Client: The target is an AAA domain-containing protein from Alicyclobacillus, and the sequence here may be just one of its domains. The binder is a 91-residue minibinder. How does the starting design sit on the target?
Target sequence: MKRILMFSASGGVGRTTTTYAIARMLANWGRRVLVIDVDLDSPGSTTAFVEPDKLPRYGVVDWLVDQPAEIEMDMVASPAWTAKLPGKIDVVPAYGHKTQDYLTKLMRVHANEAWADRFADLASRLEAAICPDVTLIDGPSGLWGASLVPSLDATVWMF
Starting binder sequence: RRRFLVVSKSASLDPENRPFVALVIAAARAIGIRVFDGGTGEADPDVTEELIDAAERFSDLVSNGDPEEHAEEIAQAELDLLDAVDAYDAQ

Here is the predicted structure of the unmutated complex.
Amino acid sequence: MKRILMFSASGGVGRTTTTYAIARMLANWGRRVLVIDVDLDSPGSTTAFVEPDKLPRYGVVDWLVDQPAEIEMDMVASPAWTAKLPGKIDVVPAYGHKTQDYLTKLMRVHANEAWADRFADLASRLEAAICPDVTLIDGPSGLWGASLVPSLDATVWMF
Amino acid sequence: RRRFLVVSKSASLDPENRPFVALVIAAARAIGIRVFDGGTGEADPDVTEELIDAAERFSDLVSNGDPEEHAEEIAQAELDLLDAVDAYDAQ
Repeated sequence: MKRILMFSASGGVGRTTTTYAIARMLANWGRRVLVIDVDLDSPGSTTAFVEPDKLPRYGVVDWLVDQPAEIEMDMVASPAWTAKLPGKIDVVPAYGHKTQDYLTKLMRVHANEAWADRFADLASRLEAAICPDVTLIDGPSGLWGASLVPSLDATVWMF
Repeated sequence: RRRFLVVSKSASLDPENRPFVALVIAAARAIGIRVFDGGTGEADPDVTEELIDAAERFSDLVSNGDPEEHAEEIAQAELDLLDAVDAYDAQ
């Protein structure tokens, strides 16, 4: 299993579009792909992969604040079009359809000095439950996103 | 397992990013993360030619256009780089 952090200094550099393109191609080649949207300030992969009416109950922001008990049932979506692919794409969005007070939760995550270590724990739990071939993590930009680099055991692609 | 940081050519060569890229590279090196800088072509001393070549191809593809237009090539370059990382770790 291989884990990749998609990271950039600033937004708008094509990171989300690249994440989407790679995930589709890997799944078309028969690979099992887990995409995690942790770009909580600007969650692009959530909107790129998941229709609003197909959102799971919760997302990354909820887990980082509340740590819901049943991660796989509560946080994972599979886009409808992936059913026709030889592989699979599972998506863990930044938020779910039951997410309340997103900005408040985001501010609490920003204030938590251990947030990156908490996220690394979530990624490991999701990987244990889903058993993907590749995990693509769409990370926050800038200095806050840089704090993921020491906490994740991942290859880092800086855009 | 050895961790890597690959900085794409476009990220490294953007003048607005240069101070931030330098900071991230320095921090990564301080904690034992090996670095390839796609803008300068510089790699840490123990990075193999196989790993450098894979990182350069990925960096060039990502820097040179629309990811949807180059998706197959980028995905293959990503797998090749990860295979090169595995080979490097086995040494």

Consultant: Nowhere that can be trusted. The modelled binder is one strand followed by four helices, but its placement on the target is too uncertain for any contact to be read from it. Structures and outcomes alike are computed here, not measured, so whether any of these designs really binds is unknown.

Client: Step 1 is Leu23Ala, in helix 2 of the binder. Is it tolerated without loss of affinity?

Consultant: Yes, and predicted affinity even improves, by a large margin. The complex now settles into a readable pose, yet Ala23 itself has no lasting contact with the target. The contacts therefore don't explain the gain. Leu23Ala is carried forward and becomes the incumbent.

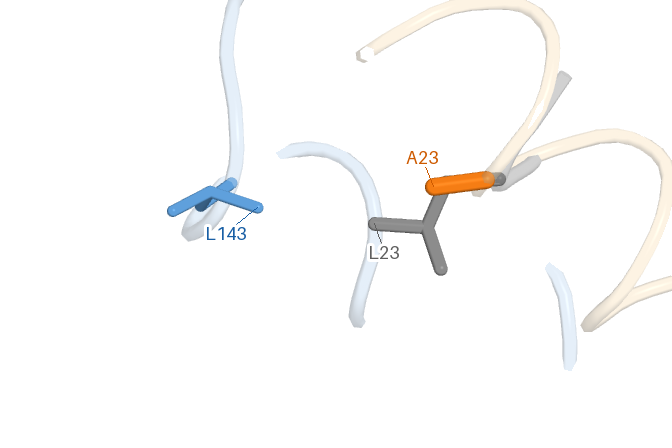
Leu23Ala, with the old side chain in gray, the new one in orange and the target's Leu143 in blue. Each close-up shows one of several predicted models, with close polar atoms joined by dashes; only those that persist from model to model count as bonds in the text.

Client: Step 2 is Glu78Asp, in helix 4 of the binder. Is the variant affinity-enhancing, affinity-reducing or neutral?

Consultant: Affinity-reducing, and strongly so, by prediction. In the incumbent, Glu78 lies against the target's Ile4 and Ile22. Asp78 touches Met25 instead, and binder Val62 loses its contact with target Phe159. Asp keeps the negative charge but is shorter, so reach probably matters here. The incumbent stays.

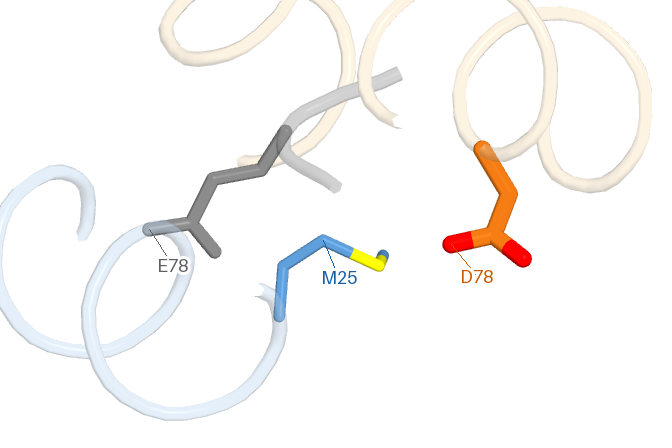
Glu78Asp beside the target's Met25, with the old binder laid onto the new pose.

Client: Step 3 is Ala71Phe, also in helix 4. Would it make the binder better?

Consultant: Probably not; it looks much worse in the predictions. Ala71 sits against the target's Met25, while Phe71 finds no lasting partner. The whole pose shifts: binder Phe58 trades target Trp157 for Ala21, and binder Ser8 and Ile33 let go of target Phe159 and Val149. A large ring is probably too bulky for the space alanine fills. The mutation is dropped.

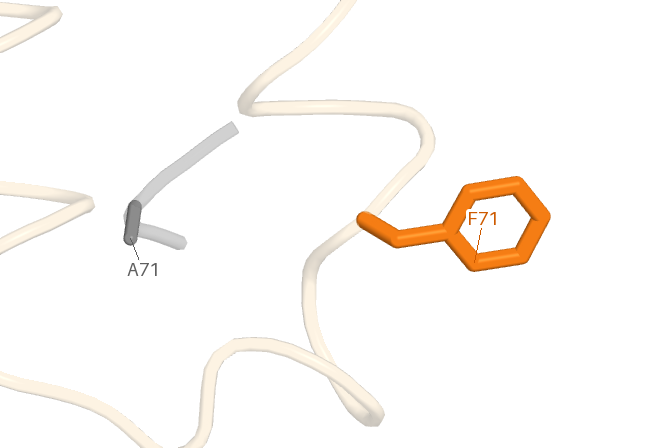
Ala71Phe, with the old binder laid onto the new pose; no target residue is close enough to be drawn.

Client: Step 4 is Phe20Leu, in helix 2. Is that an improvement or a regression over the incumbent?

Consultant: A regression, predicted to be plain rather than drastic. Phe20 touches the target's Phe7, Ala9, Gly142, Leu143 and Met158. Leu20 keeps Ala9, Gly142 and Leu143 but loses Phe7 and Met158. The side chain of binder Arg3 gains a hydrogen bond to the backbone of target Leu152, which evidently doesn't compensate. Leucine is still greasy but smaller and not aromatic, which probably accounts for the lost reach. Phe20 stays.

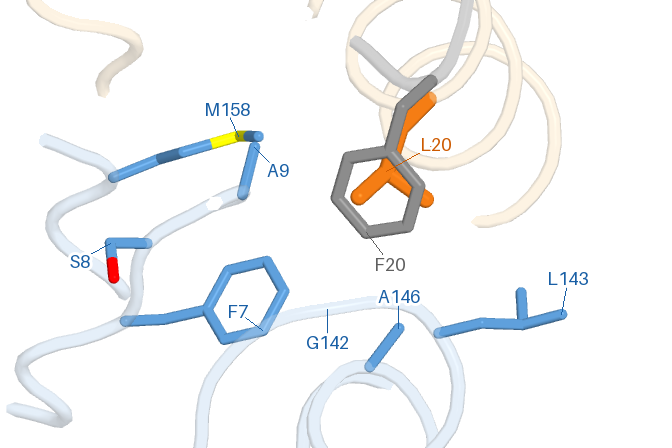
Phe20Leu among the target's Phe7, Ser8, Ala9, Gly142, Leu143, Ala146 and Met158.

Client: Step 5 is Asp89Asn, near the end of helix 4. Say it is engineered in: gain, loss or no real change in binding?

Consultant: Loss, and a large one, as predicted. Asp89 has no lasting contact with the target in the incumbent, and with Asn89 the pose is no longer reliable. The mutation removes a negative charge, but the contacts don't show why that should cost so much. The incumbent is unchanged.

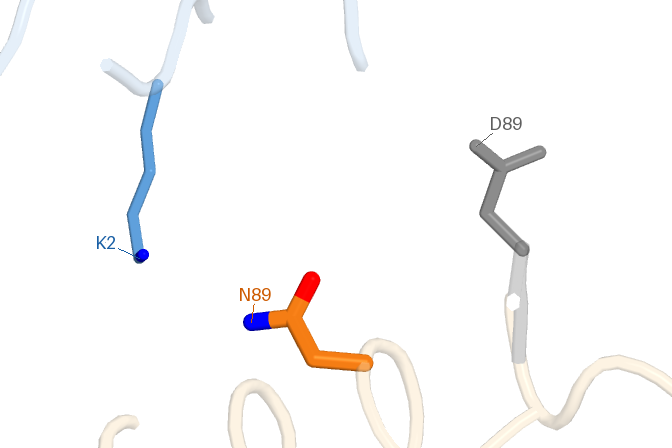
Asp89Asn near the target's Lys2, with the variant laid onto the earlier design's pose.

Client: Step 6 is Ser59Leu, in helix 3. Does the variant retain less affinity than the incumbent?

Consultant: Yes, far less is expected. Ser59 rests against the target's Trp157; with Leu59, the model can't place the binder with any certainty. Leucine is larger and lacks serine's polar group, so it may simply be too big for this spot. Ser59 stays.

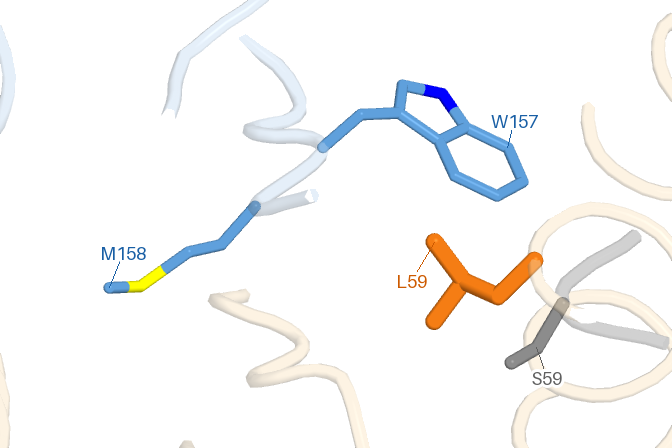
Ser59Leu beside the target's Trp157 and Met158.

Client: Step 7 is Asp83Lys, in helix 4. Is it tolerated without loss of affinity?

Consultant: No, predicted affinity drops heavily. Asp83 forms a salt bridge with the target's Lys2. Lys83 has no lasting contact, and the pose shifts: binder Ser8 and Val62 both leave target Phe159, binder Pro67 leaves target Thr17, and binder Arg1 ends up near target Arg3, two like charges together. Putting a positive charge where a negative one met a lysine is the likely fault. The mutation is rejected.

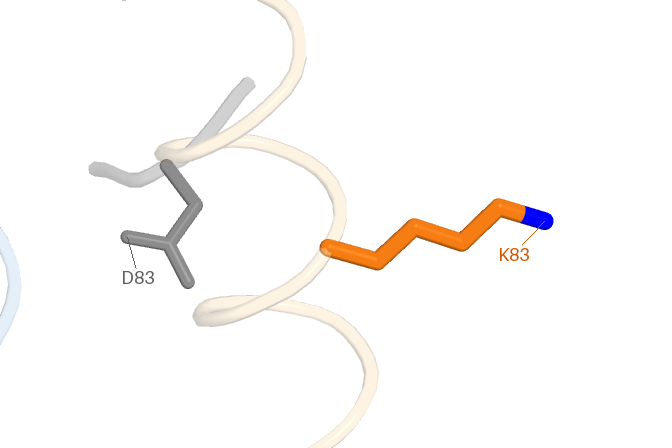
Asp83Lys, with the old binder laid onto the new pose; no target residue is close enough to be drawn.

Client: Step 8 is Val62Ala, in helix 3. Enhancing, reducing or neutral?

Consultant: Affinity-reducing, again by a wide margin in the predictions. Val62 presses on the target's Phe159, and Ala62 doesn't reach any target residue for long. The pose moves: binder Thr48, Leu51 and Ile52 now meet target Trp157, while Ser8 loses its contacts with Met158 and Phe159, and Ile33 loses Val149. Alanine probably offers too little greasy surface. Val62 stays.

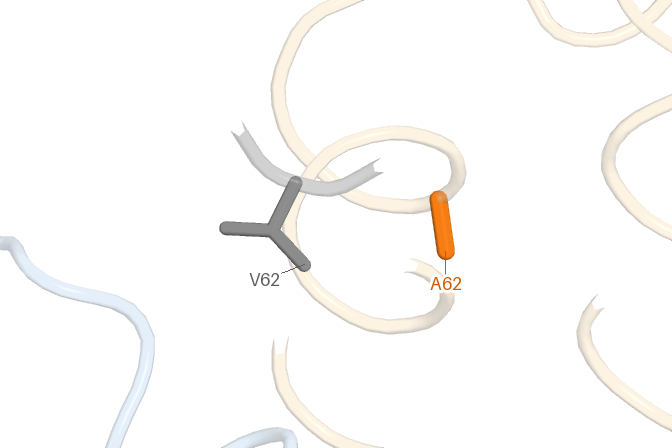
Val62Ala, with the old binder laid onto the new pose; no target residue is close enough to be drawn.

Client: Step 9 is Ala11Leu, in helix 1. Would it make the binder better?

Consultant: Probably not; a much weaker binder is predicted. Ala11 lies against the target's Phe159, and with Leu11 the pose can't be trusted. The added bulk is the likely problem, since both residues are nonpolar. The incumbent remains as it was.

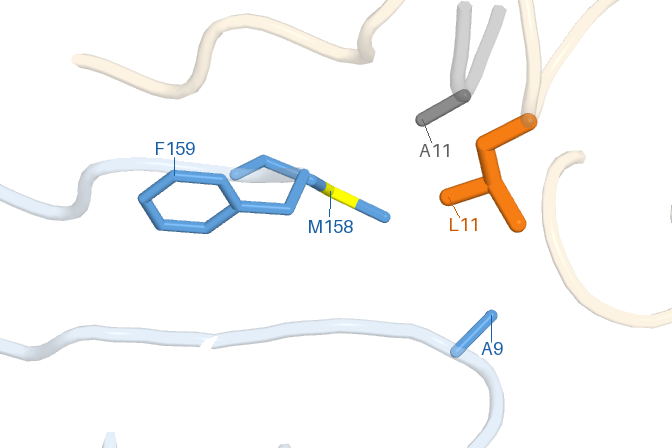
Ala11Leu near the target's Ala9, Met158 and Phe159.

Client: Step 10 is Val6Gly, in the binder's strand. Improvement or regression over the incumbent?

Consultant: An improvement, and a large one by prediction. The backbone at position 6 keeps its hydrogen bonds with the backbone of the target's Val156 and Met158, though valine's contact with Trp157 goes. Elsewhere, binder Ser8 gains a hydrogen bond to Trp157, and the side chain of binder Arg3 now bonds to the backbone of Val149 and Leu152 instead of Pro150. Binder Val24 and Ile33 lose target Phe7 and Val149. Removing the side chain may give the neighbours room to rearrange. Val6Gly joins Leu23Ala in the new incumbent.

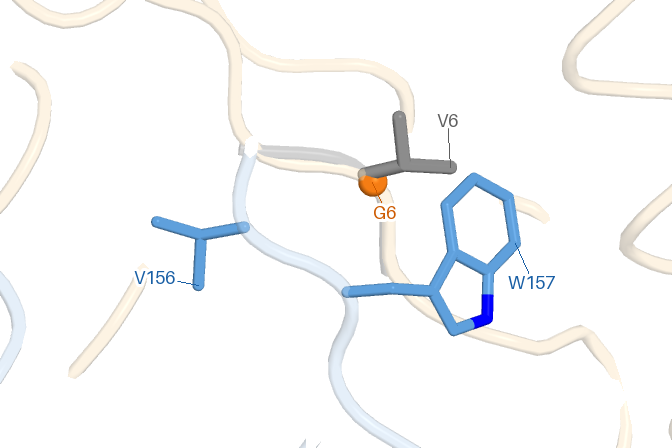
Val6Gly beside the target's Val156 and Trp157.

Client: Step 11 is Glu78Lys, back in helix 4. Gain, loss or no real change?

Consultant: Loss, predicted to be large. Glu78 still lies against the target's Ile4 and Ile22, and Lys78 leaves no dependable pose. Aspartate kept the charge and failed; lysine has a long chain but reverses the charge and fails too. Glutamate's length and charge may both count. Glu78 stays.

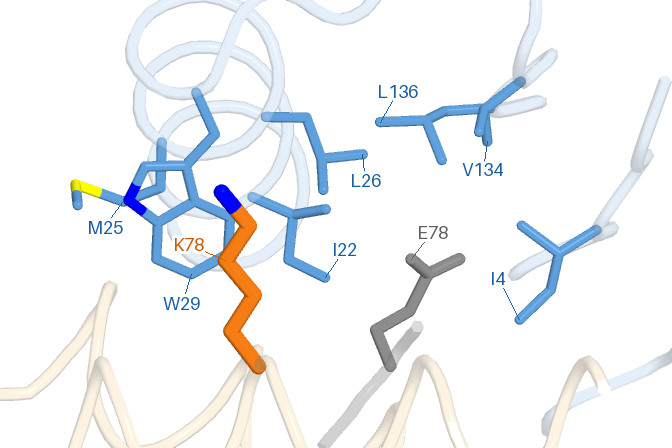
Glu78Lys near the target's Ile4, Ile22, Met25, Leu26, Trp29, Val134 and Leu136, with the variant laid onto the earlier design's pose.

Client: Step 12 is Glu72His, in helix 4. Does it retain less affinity than the incumbent?

Consultant: Yes, much less, according to the predictions. Glu72 rests against the target's Met25 and Trp29, and the His72 variant has no pose worth reading. Histidine gives up glutamate's full negative charge for a ring, but the contacts don't show which change matters. The mutation isn't kept.

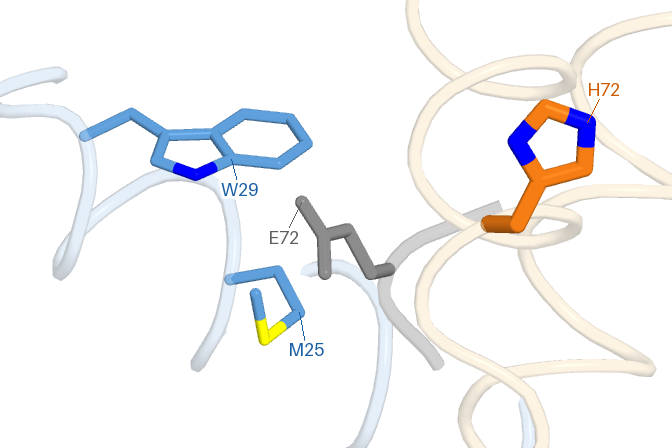
Glu72His beside the target's Met25 and Trp29, with the variant laid onto the earlier design's pose.

Client: Step 13 is Val62Ala once more, now alongside Gly6. Is it tolerated in this background?

Consultant: No, a large loss of affinity is predicted here as well. The contact between Val62 and target Phe159 disappears again. So do the hydrogen bond from Ser8 to Trp157, Ala71's contact with Met25 and Leu79's with Leu26. The same inference holds: alanine is probably too small. The incumbent keeps Val62.

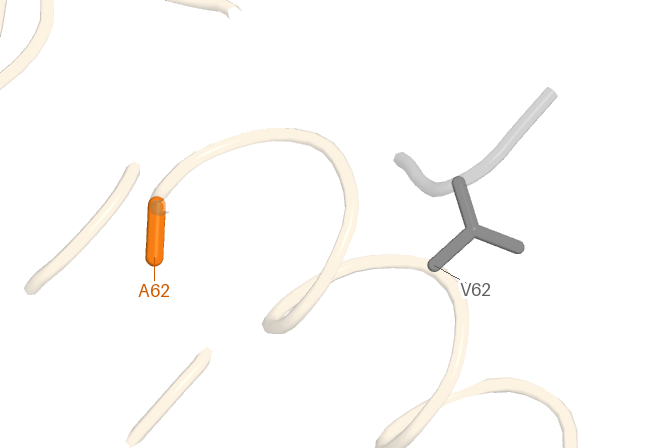
Val62Ala in the Gly6 background, with the old binder laid onto the new pose; no target residue is close enough to be drawn.

Client: Step 14 is Leu5Phe, in the strand. How would it be classified?

Consultant: As affinity-reducing, with a steep predicted drop. Leu5 sits against the target's Val156, and Phe5 leaves the pose unresolved. Both side chains are greasy, so the larger aromatic ring is the likelier culprit. Leu5 stays.

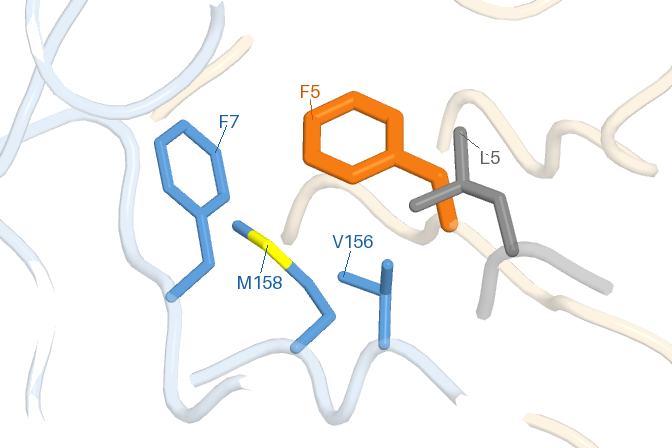
Leu5Phe near the target's Phe7, Val156 and Met158.

Client: Step 15 is Ala71Pro, in helix 4. Would that make the binder better?

Consultant: Probably not; it looks far worse in the model. Ala71 now touches the target's Ala21 and Met25, and with Pro71 no placement is reliable. Proline tends to disrupt helices, which probably hurts in the middle of this one. The mutation is discarded.

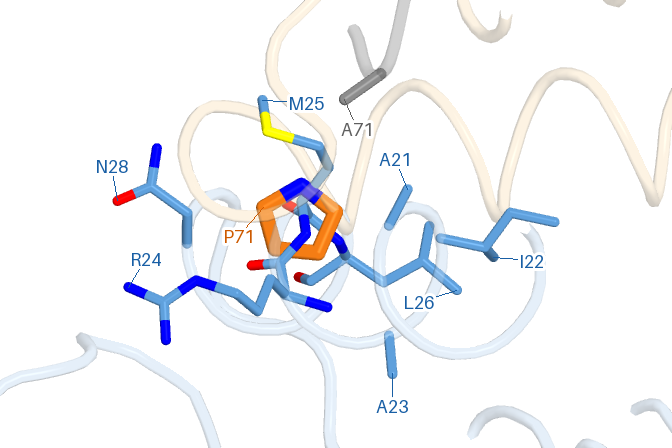
Ala71Pro near the target's Ala21, Ile22, Ala23, Arg24, Met25, Leu26 and Asn28, with the variant laid onto the earlier design's pose.

Client: Step 16 is Ile31Val, in helix 2. Improvement or regression?

Consultant: A regression, and a large one by prediction. Ile31 meets the target's Pro150; the Val31 variant has no trustworthy pose. Valine is only slightly smaller, so the one contact hardly explains so big a drop. Ile31 remains.

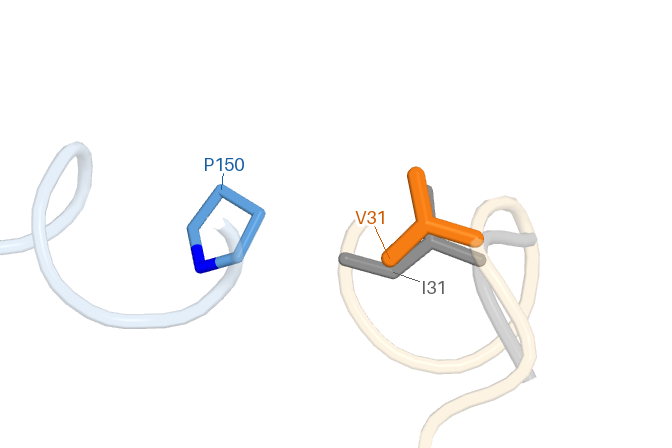
Ile31Val beside the target's Pro150.

Client: Step 17 is Phe20Ser, in helix 2. Gain, loss or no real change in binding?

Consultant: Loss, and a heavy one is predicted. Phe20 still touches Phe7, Ala9, Gly142, Leu143 and Met158 on the target, and Ser20 leaves the binder without a credible pose. Serine is small and polar, a poor stand-in for a greasy ring among mostly nonpolar neighbours. Leucine, which stayed greasy, cost less. Phe20 is retained.

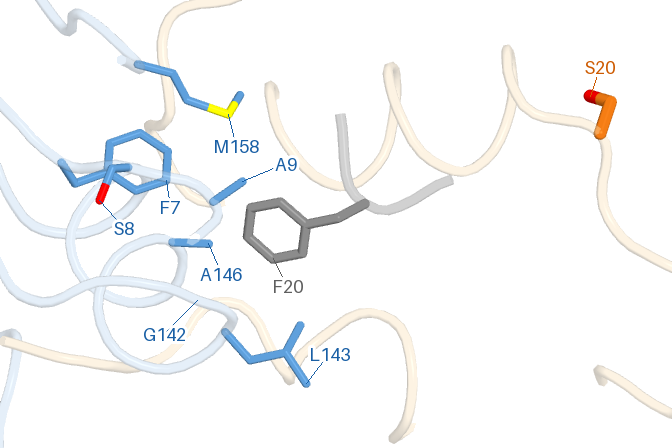
Phe20Ser among the target's Phe7, Ser8, Ala9, Gly142, Leu143, Ala146 and Met158, with the variant laid onto the earlier design's pose.

Client: Step 18 is Gly6Asp, in the strand. Does it retain less affinity than the incumbent?

Consultant: Yes, far less is predicted. Gly6 pairs through its backbone with the target's Val156 and Met158, and with Asp6 the pose is lost. Asp adds both bulk and charge beside Trp157. Valine's bulk also ranked below glycine, so a bare backbone seems to suit this position. Gly6 stays.

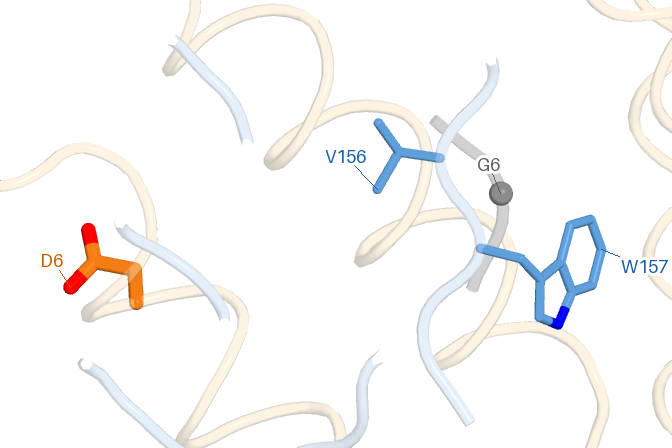
Gly6Asp beside the target's Val156 and Trp157, with the variant laid onto the earlier design's pose.

Client: Which design stands as the overall best?

Consultant: The one carrying Leu23Ala and Val6Gly, predicted to be far better than the start and now modelled with a confident interface.
Final binder sequence: RRRFLGVSKSASLDPENRPFVAAVIAAARAIGIRVFDGGTGEADPDVTEELIDAAERFSDLVSNGDPEEHAEEIAQAELDLLDAVDAYDAQ

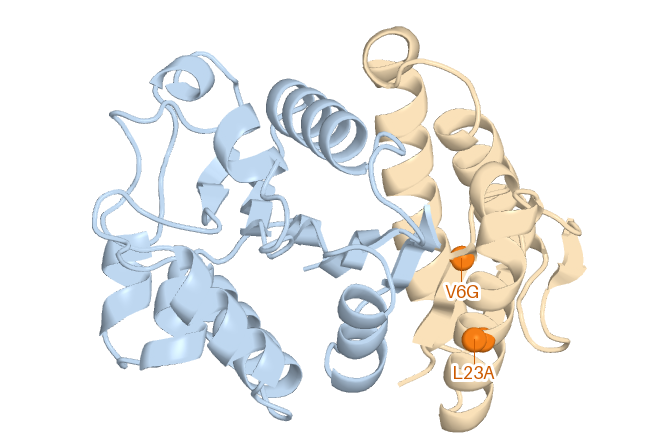
The whole final complex, with the target in pale blue, the binder in pale orange, and Ala23 and Gly6 as orange spheres.

Client: What does this target want from a binder?

Consultant: The predictions favor a strand laid along the target's Val156 to Met158, with glycine at position 6, a mid-sized greasy residue such as Leu5 beside it, and Ser8 reaching Trp157. Helix 2 needs a large aromatic at position 20 for the mostly greasy pocket around Phe7, Leu143 and Met158, and isoleucine at 31. Helix 3 needs valine at 62 against Phe159, and something small at 59 by Trp157. Helix 4 needs a small, helix-friendly residue at 71, glutamate at 72 and 78, and a negative charge at 83 to meet Lys2.

What to avoid is extra bulk at 5, 6, 11, 59 and 71, trimming at 20 and 62, proline within helix 4, and positive charge at 78 or 83. Two preferences, alanine at 23 and aspartate at 89, are predicted to matter a great deal without a contact to explain them, so they are better kept than generalized.